Target, a bacterial DUF2922 domain-containing protein: MEKTLELIFTKSDGAKKTLSIADPREGLTLADAKTAADKIIAANVLTSGGLELTEFTEARIKTVTIDVLA

Starting antibody Fv, numbered sequentially along each chain: VH: QVQLVQSGAEVKKPGSSVKVSCKASGGNFRSSVLSWVRQAPGQGLEWMGGIILSVGTINYAQKFQGRVTITADESTSTAYMELSSLRSEDTAVYYCARDDPDIGPTALAVWGKGTTVTVSS VL: QSVLTQPPSVSAAPGQKVTISCSGSSSIIERRKVSWYQQLPGTAPKLLIYDNNKRPSGIPDRFSGSKSGTSATLGITGLQTGDEADYYCGTNDLSGNELAVFGGGTKLTVL

Predicted starting complex, target first:
């Protein structure tokens, strides 16, 4: 079973950006994800001509299970 | 006041692995951004990877992708960096460093004293 | 090869002023906040400047930072022999699109 945390942001042009974190911490909460997202936005500072992350919109866990047929 | 205490020096043979620990005291470990940075003798600082302790590993430097694993244990406030398939070129001082809430996540405000890893046959 | 370019060395006499440059692309310097680190011989790096021009508590005001376009500058006035160290610029981006990076370092010699 593989789990990925997906943090979804809005960019300055209105498009979406997904940041994927492999093997996220077990038991992480929405508050944990929000705290992380806020730090990511703060580290991604304003530019004069580039795209930046402006808003955190969603956190989700994507689970992939592979059942090997015997 | 936040302090980072790293594990002791290691001497390793080529082809083996090393796991360095970094224990935080004080501060908010759960939400911190922690990086691993190495410095080979006479060389500059080289970022290896980083983790947000509450969610997981954010990124690895491309150079180390596939050989480095960064983990953390919240119950002991300890981060780990494991580097596999060691070569003589991996001889370096390995630092952990983290952000500070008052300064923010764009700088590494707190540094451990470093762990010397020597790889020799 | 570092994407942040610093001169390999600079030197000046005690009491003088020196500047250390750090240049890079728009995506690495202009759009990011620059930090500076001092590494005294045999010690871990220490944060000197963050957010381009801010000093952490305990850093004297003779250390200054600035940024213009794709170039950042560390300024040191009133040089002391104890300032002899390696100095690194750096940026840190947690978005996953760009690596955290350091410049190659500048050795300051106080003659």
């Amino acid at each position: 079973m593989e789990k990925t945390l997906e943090l979804i942001f809005t960019k300055s042009d209105g498009a979406k950006k997904t940041l994927s974190i492999a093997d996220p911490r077990e038991g992480l909460t929405l508050a944990d994800a929000k705290t992380a997202a806020d730090k990511i936005i703060a580290a991604n500072v304003l530019t004069s001509g580039g795209l930046e992350l402006t808003e955190f919109t969603e956190a989700r866990i994507k689970t992939v299970t592979i059942d090997v047929l015997a | 006041q936040v302090q980072l205490v790293q594990s002791g020096a290691e001497v390793k043979k080529p082809g083996s692995s090393v796991k360095v620990s970094c224990k935080a005291s004080g501060g908010n470990f759960r939400s911190s951004v922690l990086s691993w940075v190495r410095q080979a003798p006479g060389q500059g600082l080289e970022w290896m990877g980083g983790i947000i302790l509450s969610v997981g590993t954010i990124n690895y430097a491309q150079k180390f992708q596939g050989r480095v694993t960064i983990t953390a244990d919240e119950s002991t406030s300890t981060a780990y960096m494991e580097l596999s398939s060691l070569r003589s070129e991996d001889t370096a001082v390995y630092y952990c460093a983290r952000d500070d809430p008052d300064i923010g996540p764009t700088a590494l405000a707190v540094w451990g004293k470093g762990t010397t890893v020597t790889v020799s046959s | 090869q570092s994407v942040l370019t610093q001169p390999p060395s600079v030197s000046a006499a005690p009491g003088q002023k020196v500047t250390i440059s750090c240049s890079g692309s728009s995506s690495i310097i202009e759009r990011r906040k620059v930090s500076w680190y001092q590494q005294l011989p045999g010690t871990a790096p220490k944060l000197l400047i963050y957010d381009n021009n801010k000093r952490p508590s305990g850093i004297p005001d003779r250390f200054s930072g600035s940024k213009s376009g794709t170039s950042a500058t560390l300024g040191i006035t009133g040089l002391q022999t104890g300032d002899e160290a390696d100095y690194y610029c750096g940026t840190n981006d947690l978005s996953g699109n760009e690596l955290a990076v350091f410049g190659g370092g500048t050795k300051l010699t106080v003659l």

All structures and binding effects here were predicted by a model, and experiments might show something different.

## Trial 1: VH S32R

The edit VH S32R, in CDR-H1, was predicted to destabilize the complex severely. The serine had only grazed target K39, and with arginine in its place the model could not position the antibody reliably. There were thus no new contacts to interpret, though a long, positive side chain beside a lysine could plausibly bring both crowding and repulsion. The starting design remained the template, the design on which the next edit was made.

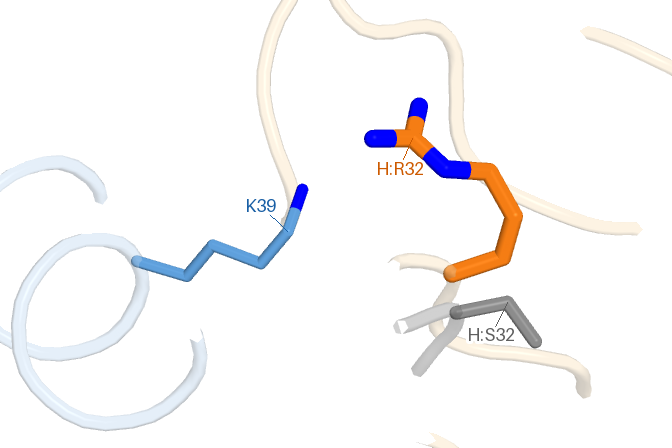
VH S32R is shown near target K39, with the old side chain in gray, the new one in orange and the target in blue. In every panel, a dashed line is a polar contact in that particular model; the description keeps to bonds found in a majority of the models.

## Trial 2: VL L94S

With VL L94S, in CDR-L3, predicted affinity was higher. The leucine had rested against target I40 and A43, whereas the serine just brushed target L46. Across the interface, VH S54 gained hydrogen bonds to the backbone of target D32 and A36 and a contact with T35, while VH V55 lost its backbone hydrogen bond with target R25. Removing the leucine may have let the antibody settle differently against the target's helix, outweighing the hydrophobic contact given up. This design became the template.

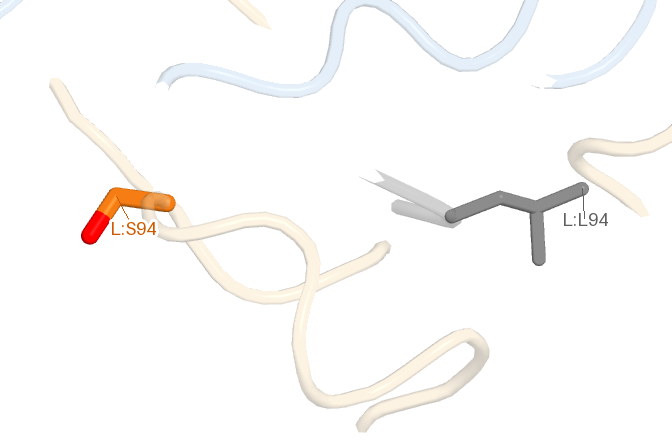
VL L94S is shown with the old binder laid onto the new pose and no target residue near enough to draw.

## Trial 3: VH T57F

The calculation favored VH T57F, in CDR-H2. Threonine had reached only target I21. Phenylalanine kept that contact and extended to target L19, I40 and L46, a hydrophobic patch assembled from strand, helix and loop. A broad nonpolar ring probably covered this surface better than a short, partly polar side chain could. The edit was carried forward.

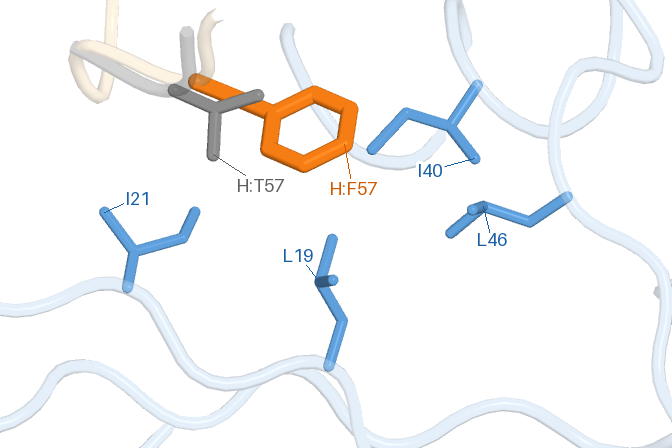
VH T57F is shown with target L19, I21, I40 and L46.

## Trial 4: VH S54A

VH S54A, also in CDR-H2, left predicted affinity about the same. Alanine preserved the backbone hydrogen bond to target R25 and the packing against D32 and T35, but lacked serine's hydrogen bond to the D32 backbone. The salt bridge from framework residue VH E74 to target R25 also disappeared. Neither lost interaction seemed essential, suggesting that a close fit mattered more here than the hydroxyl. The template kept its serine.

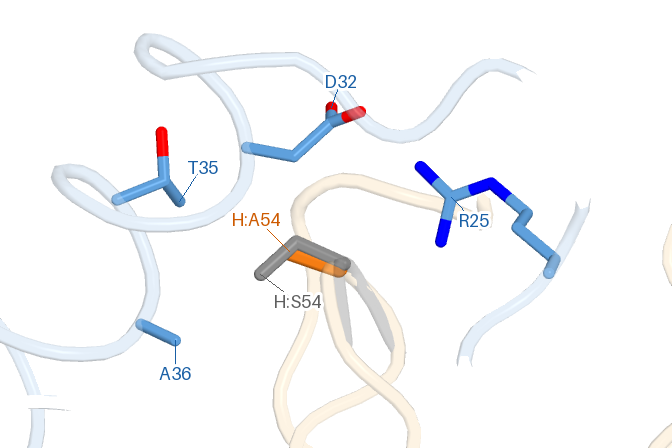
VH S54A is shown with target R25, D32, T35 and A36.

## Trial 5: VH D102K

The CDR-H3 edit VH D102K made the antibody neither more nor less likely to bind, by the model. Neither the aspartate nor the lysine held a lasting contact with the target, which probably explained why even a charge reversal went unnoticed. The edit was not kept.

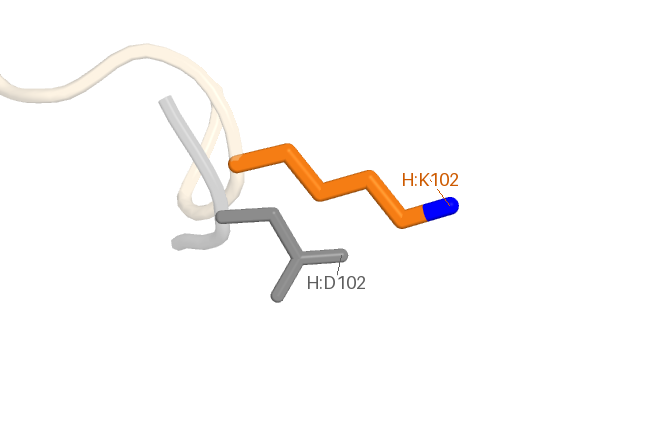
VH D102K is shown with no target residue close enough to draw.

## Trial 6: VH V55S

Predicted affinity was lower with VH V55S, in CDR-H2. Valine had nestled among target L5, I21, L28 and A36. Serine stayed near these residues and R25 but made only glancing contact. The likely cost was an underfilled hydrophobic pocket, now holding a hydroxyl that its nonpolar walls could not satisfy. Valine stayed in the template.

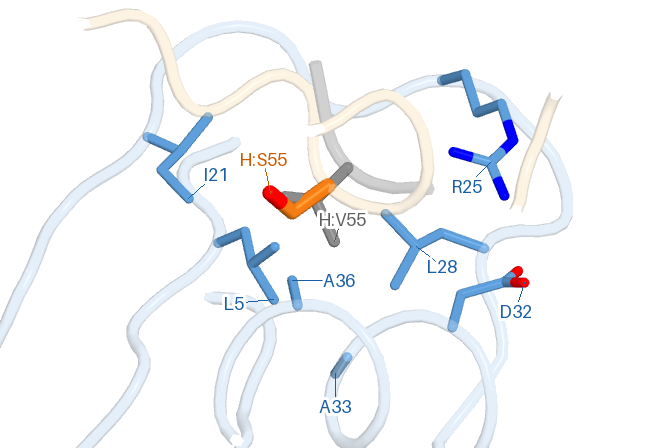
VH V55S is shown with target L5, I21, R25, L28, D32, A33 and A36.

## Trial 7: VH T106I

VH T106I, in CDR-H3, had little effect on the predicted stability of the complex. Threonine had leaned on target A43, and isoleucine reached A42 as well. These alanines probably offered too shallow a surface to reward a more hydrophobic side chain. The template was unchanged.

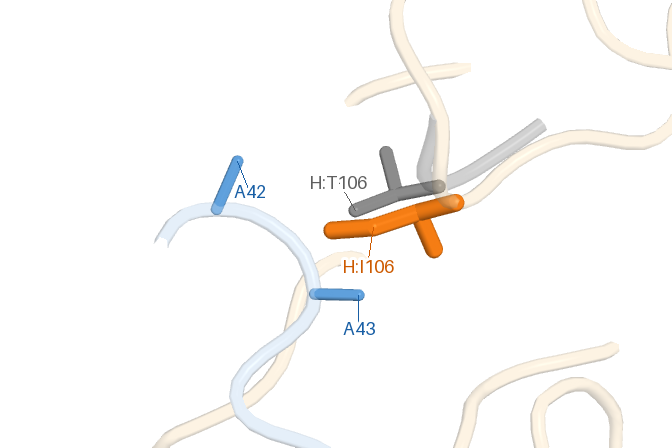
VH T106I is shown with target A42 and A43.

## Trial 8: VH R30G

The CDR-H1 edit VH R30G was disfavored by the calculation. The arginine had formed a salt bridge with target D32 and lain against target R25, despite their like charges. Glycine maintained no contact, and VH S54 also lost its hydrogen bond to the D32 backbone and its packing against D32 and T35. The arginine therefore appeared to be worth any repulsion from R25, perhaps partly because it steadied the neighboring loop against the helix. It was retained.

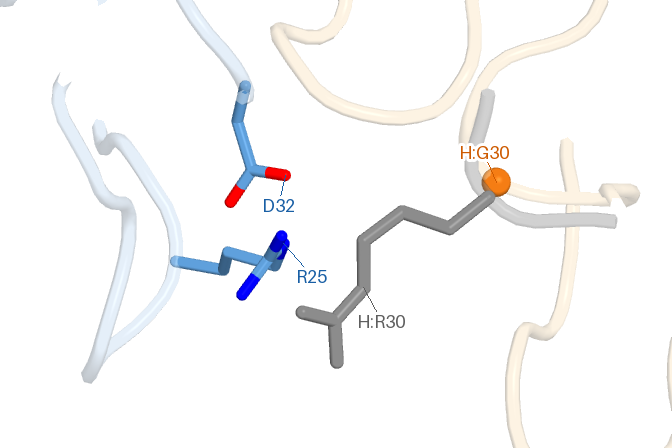
VH R30G is shown with target R25 and D32.

## Trial 9: VH S54Q

VH S54Q was predicted to destabilize the complex. Glutamine still lay against target D32 and T35 and made its own hydrogen bond to D32, but the backbone hydrogen bond to target R25 was gone. So were the salt bridges from VH R30 to target D32 and from VH E74 to target R25. Alanine had lost the E74 bridge without a penalty, so the other losses were the likelier causes. The position seemed to need a small residue, with a longer one disturbing its neighbors. Serine stayed.

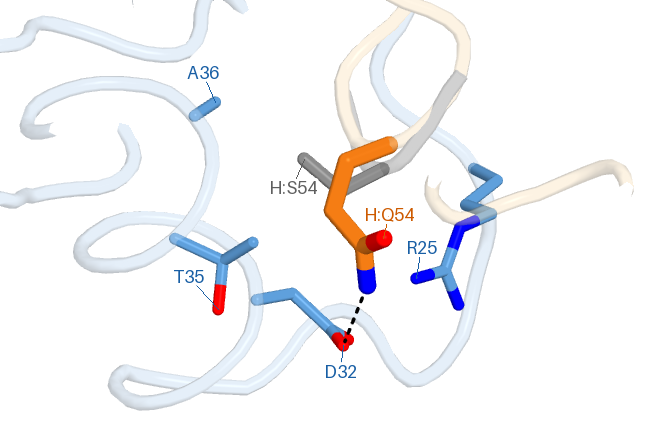
VH S54Q is shown with target R25, D32, T35 and A36.

## Trial 10: VH D99W

After VH D99W, in CDR-H3, the antibody was far less likely to bind, by the model. The aspartate had formed a salt bridge with target K39, and the tryptophan variant yielded no dependable binding arrangement. The edit both removed the lysine's charged partner and added considerable bulk, and this trial alone could not separate the two effects. It was discarded.

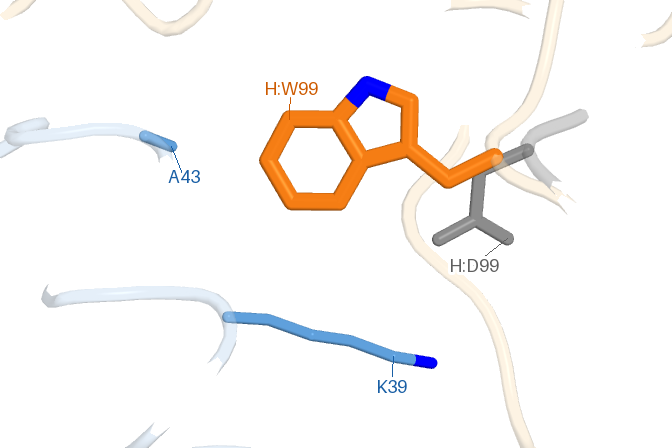
VH D99W is shown with target K39 and A43.

## Trial 11: VL S94N

Predicted affinity hardly moved with VL S94N. In the current template the serine sat against target V45, while asparagine only skimmed N44 and L46 in the same target loop. Giving up the V45 contact at no apparent cost suggested that the serine contributed little directly. The template stayed as it was.

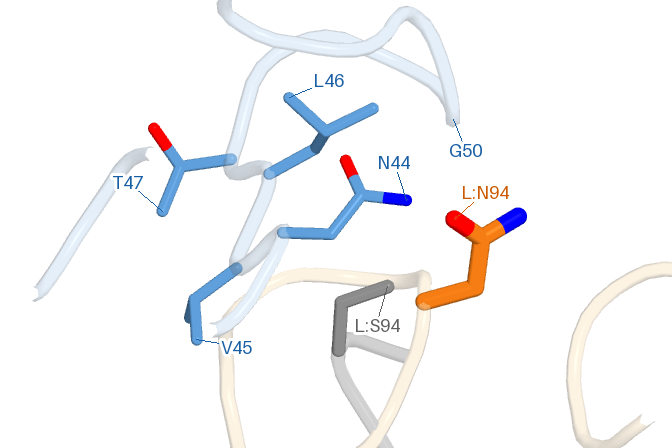
VL S94N is shown with target N44, V45, L46, T47 and G50.

## Trial 12: VL S94P

The calculation was similarly indifferent to VL S94P. Proline traded the contact with target V45 for faint ones with N44 and T47. Since serine, asparagine and proline performed alike, the earlier gain at this position probably came from removing leucine, with no particular need for a hydroxyl or a polar side chain. Serine was left in place.

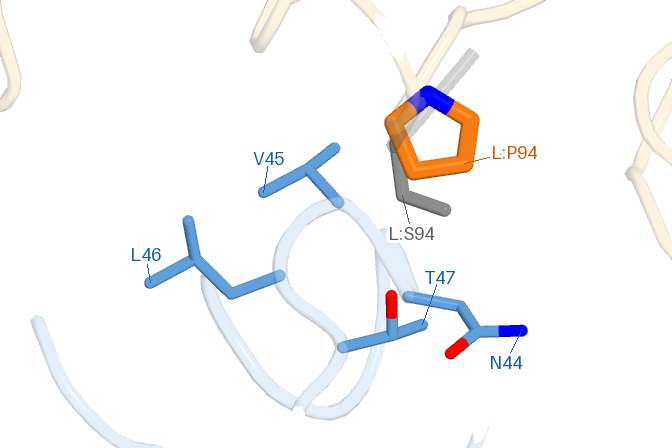
VL S94P is shown with target N44, V45, L46 and T47.

## Trial 13: VL N97K

VL N97K, in CDR-L3, was predicted neither to stabilize nor to destabilize the complex. Asparagine had been at the fringe of target V45 and L46, and lysine found no persistent partner. Elsewhere, VH R30 added packing against target D32, with no evident benefit. Position 97 of VL seemed peripheral, and the edit was dropped.

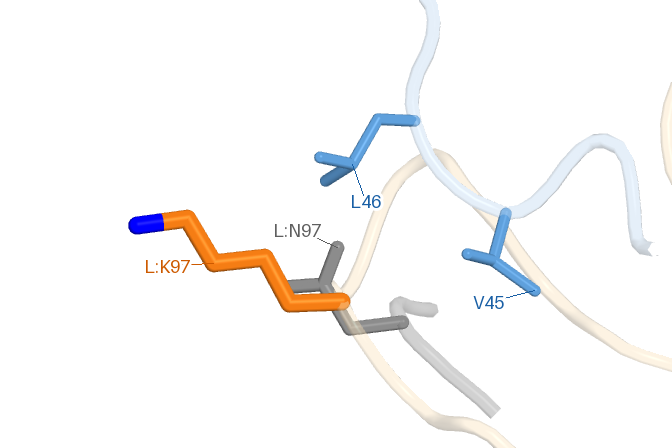
VL N97K is shown with target V45 and L46.

## Trial 14: VH I52F

VH I52F, in CDR-H2, was predicted to stabilize the complex. Isoleucine had contacted target A36 and I40. Phenylalanine kept I40, gave up A36 and reached K39 and V45, spanning the helix and the loop that follows it. A flat ring can lie along the hydrocarbon stretch of a lysine as well as against branched nonpolar residues, and this wider coverage was the probable source of the gain. The variant became the template.

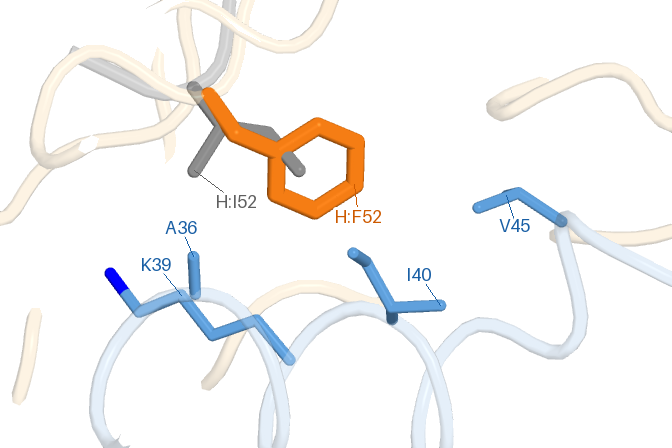
VH I52F is shown with target A36, K39, I40 and V45.

## Trial 15: VH N59E

With VH N59E, in CDR-H2, predicted affinity was essentially unchanged. A slight contact with target V45 gave way to an equally slight one with L46, neither offering a partner for the new charge. VL R32 exchanged its salt bridge with target E52 for a hydrogen bond to the N44 backbone, and VH T106 took over packing against target A43 from VL N92. These shifts may have balanced out. The edit was not adopted.

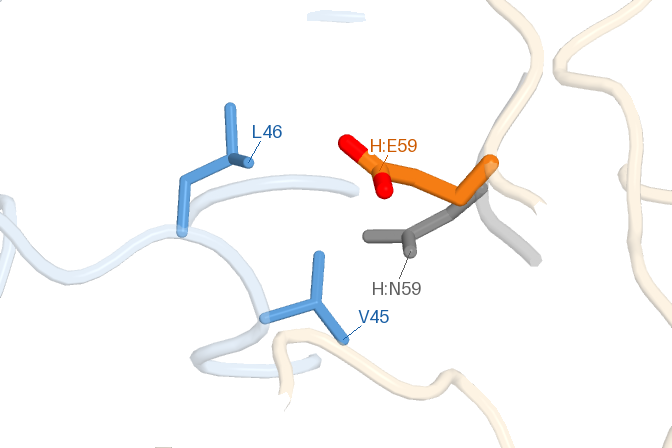
VH N59E is shown with target V45 and L46.

## Trial 16: VH F52Y

The model found VH F52Y about as likely to bind as the template. Tyrosine held on to target K39 and I40 and touched A36 in place of V45. VL N92 moved from target A43 to V45, losing its hydrogen bond to the A43 backbone, while VH T106 picked up A43. VL R32 again switched from target E52 to the N44 backbone. The ring appeared to be the useful feature, with the hydroxyl adding no net advantage. Phenylalanine was kept.

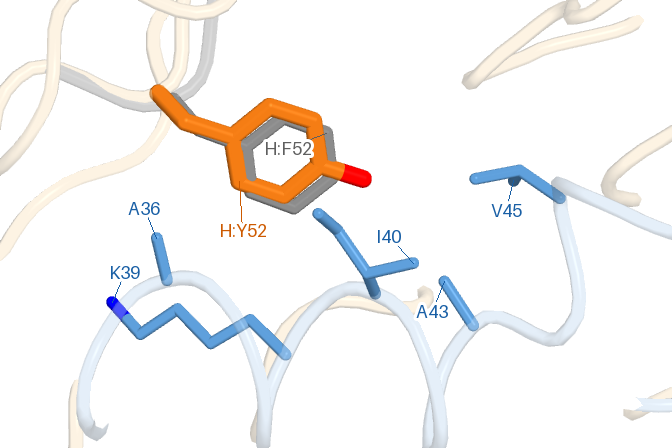
VH F52Y is shown with target A36, K39, I40, A43 and V45.

## Trial 17: VH D99V

Predicted affinity was much lower with VH D99V. The edit removed the carboxylate that had paired with target K39, and the model again could not settle on a trustworthy complex. Valine is close to aspartate in size, so bulk alone could not account for both this result and that of tryptophan. Loss of the salt bridge was the simplest shared explanation, although an effect on the shape of CDR-H3 remained possible. The template kept its aspartate.

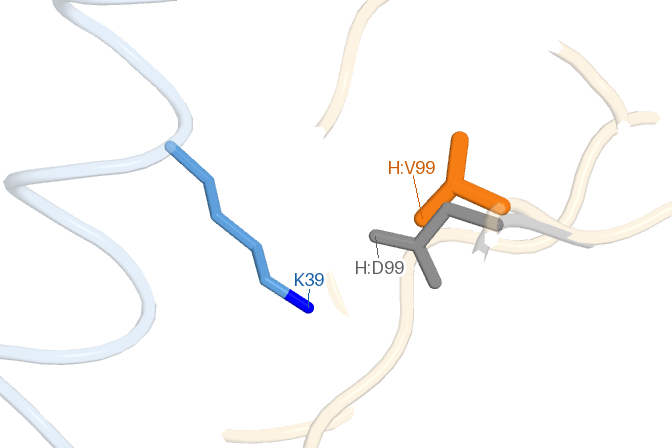
VH D99V is shown with target K39, the variant laid onto the earlier design's pose.

## The resulting design and its target

The best design overall came from trial 14 and carried VH I52F/T57F and VL L94S. Its interface was modelled with confidence, and its predicted affinity was far higher than that of the starting antibody.

Final sequence: VH: QVQLVQSGAEVKKPGSSVKVSCKASGGNFRSSVLSWVRQAPGQGLEWMGGIFLSVGFINYAQKFQGRVTITADESTSTAYMELSSLRSEDTAVYYCARDDPDIGPTALAVWGKGTTVTVSS VL: QSVLTQPPSVSAAPGQKVTISCSGSSSIIERRKVSWYQQLPGTAPKLLIYDNNKRPSGIPDRFSGSKSGTSATLGITGLQTGDEADYYCGTNDSSGNELAVFGGGTKLTVL

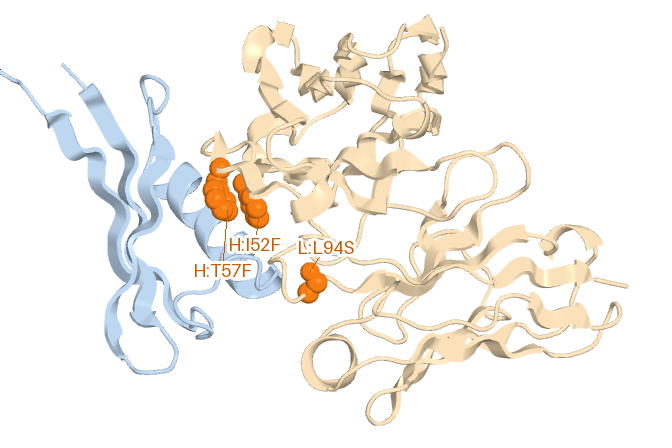
The whole final complex is shown with the target in pale blue, the binder in pale orange and the side chains that differ from the start as orange spheres.

The predictions favored nonpolar coverage of the target's hydrophobic face by CDR-H2. That meant valine at VH 55 against target L5, I21 and A36, phenylalanine at VH 57 over L19, I21 and I40, and an aromatic ring at VH 52 against K39 and I40. They also favored charged partners around that face: aspartate at VH 99 for target K39, and arginine at VH 30 for target D32. Beside target D32 and T35, VH 54 did best with a small residue, either serine or alanine.

The light chain added salt bridges from VL R31 and R32 to target E52, though the R32 bridge could be exchanged for another contact without a predicted cost. VL 94 accepted serine, asparagine or proline. New charges at VH 59, VH 102 and VL 97, or more hydrophobicity at VH 106, brought no computed gain.

By these predictions, the things to avoid were a small polar residue at VH 55, a long side chain at VH 54, leucine at VL 94 and loss of the VH 30 arginine. The largest predicted penalties arose around target K39, from replacing its aspartate partner at VH 99 with a hydrophobic residue or placing an arginine beside it at VH 32.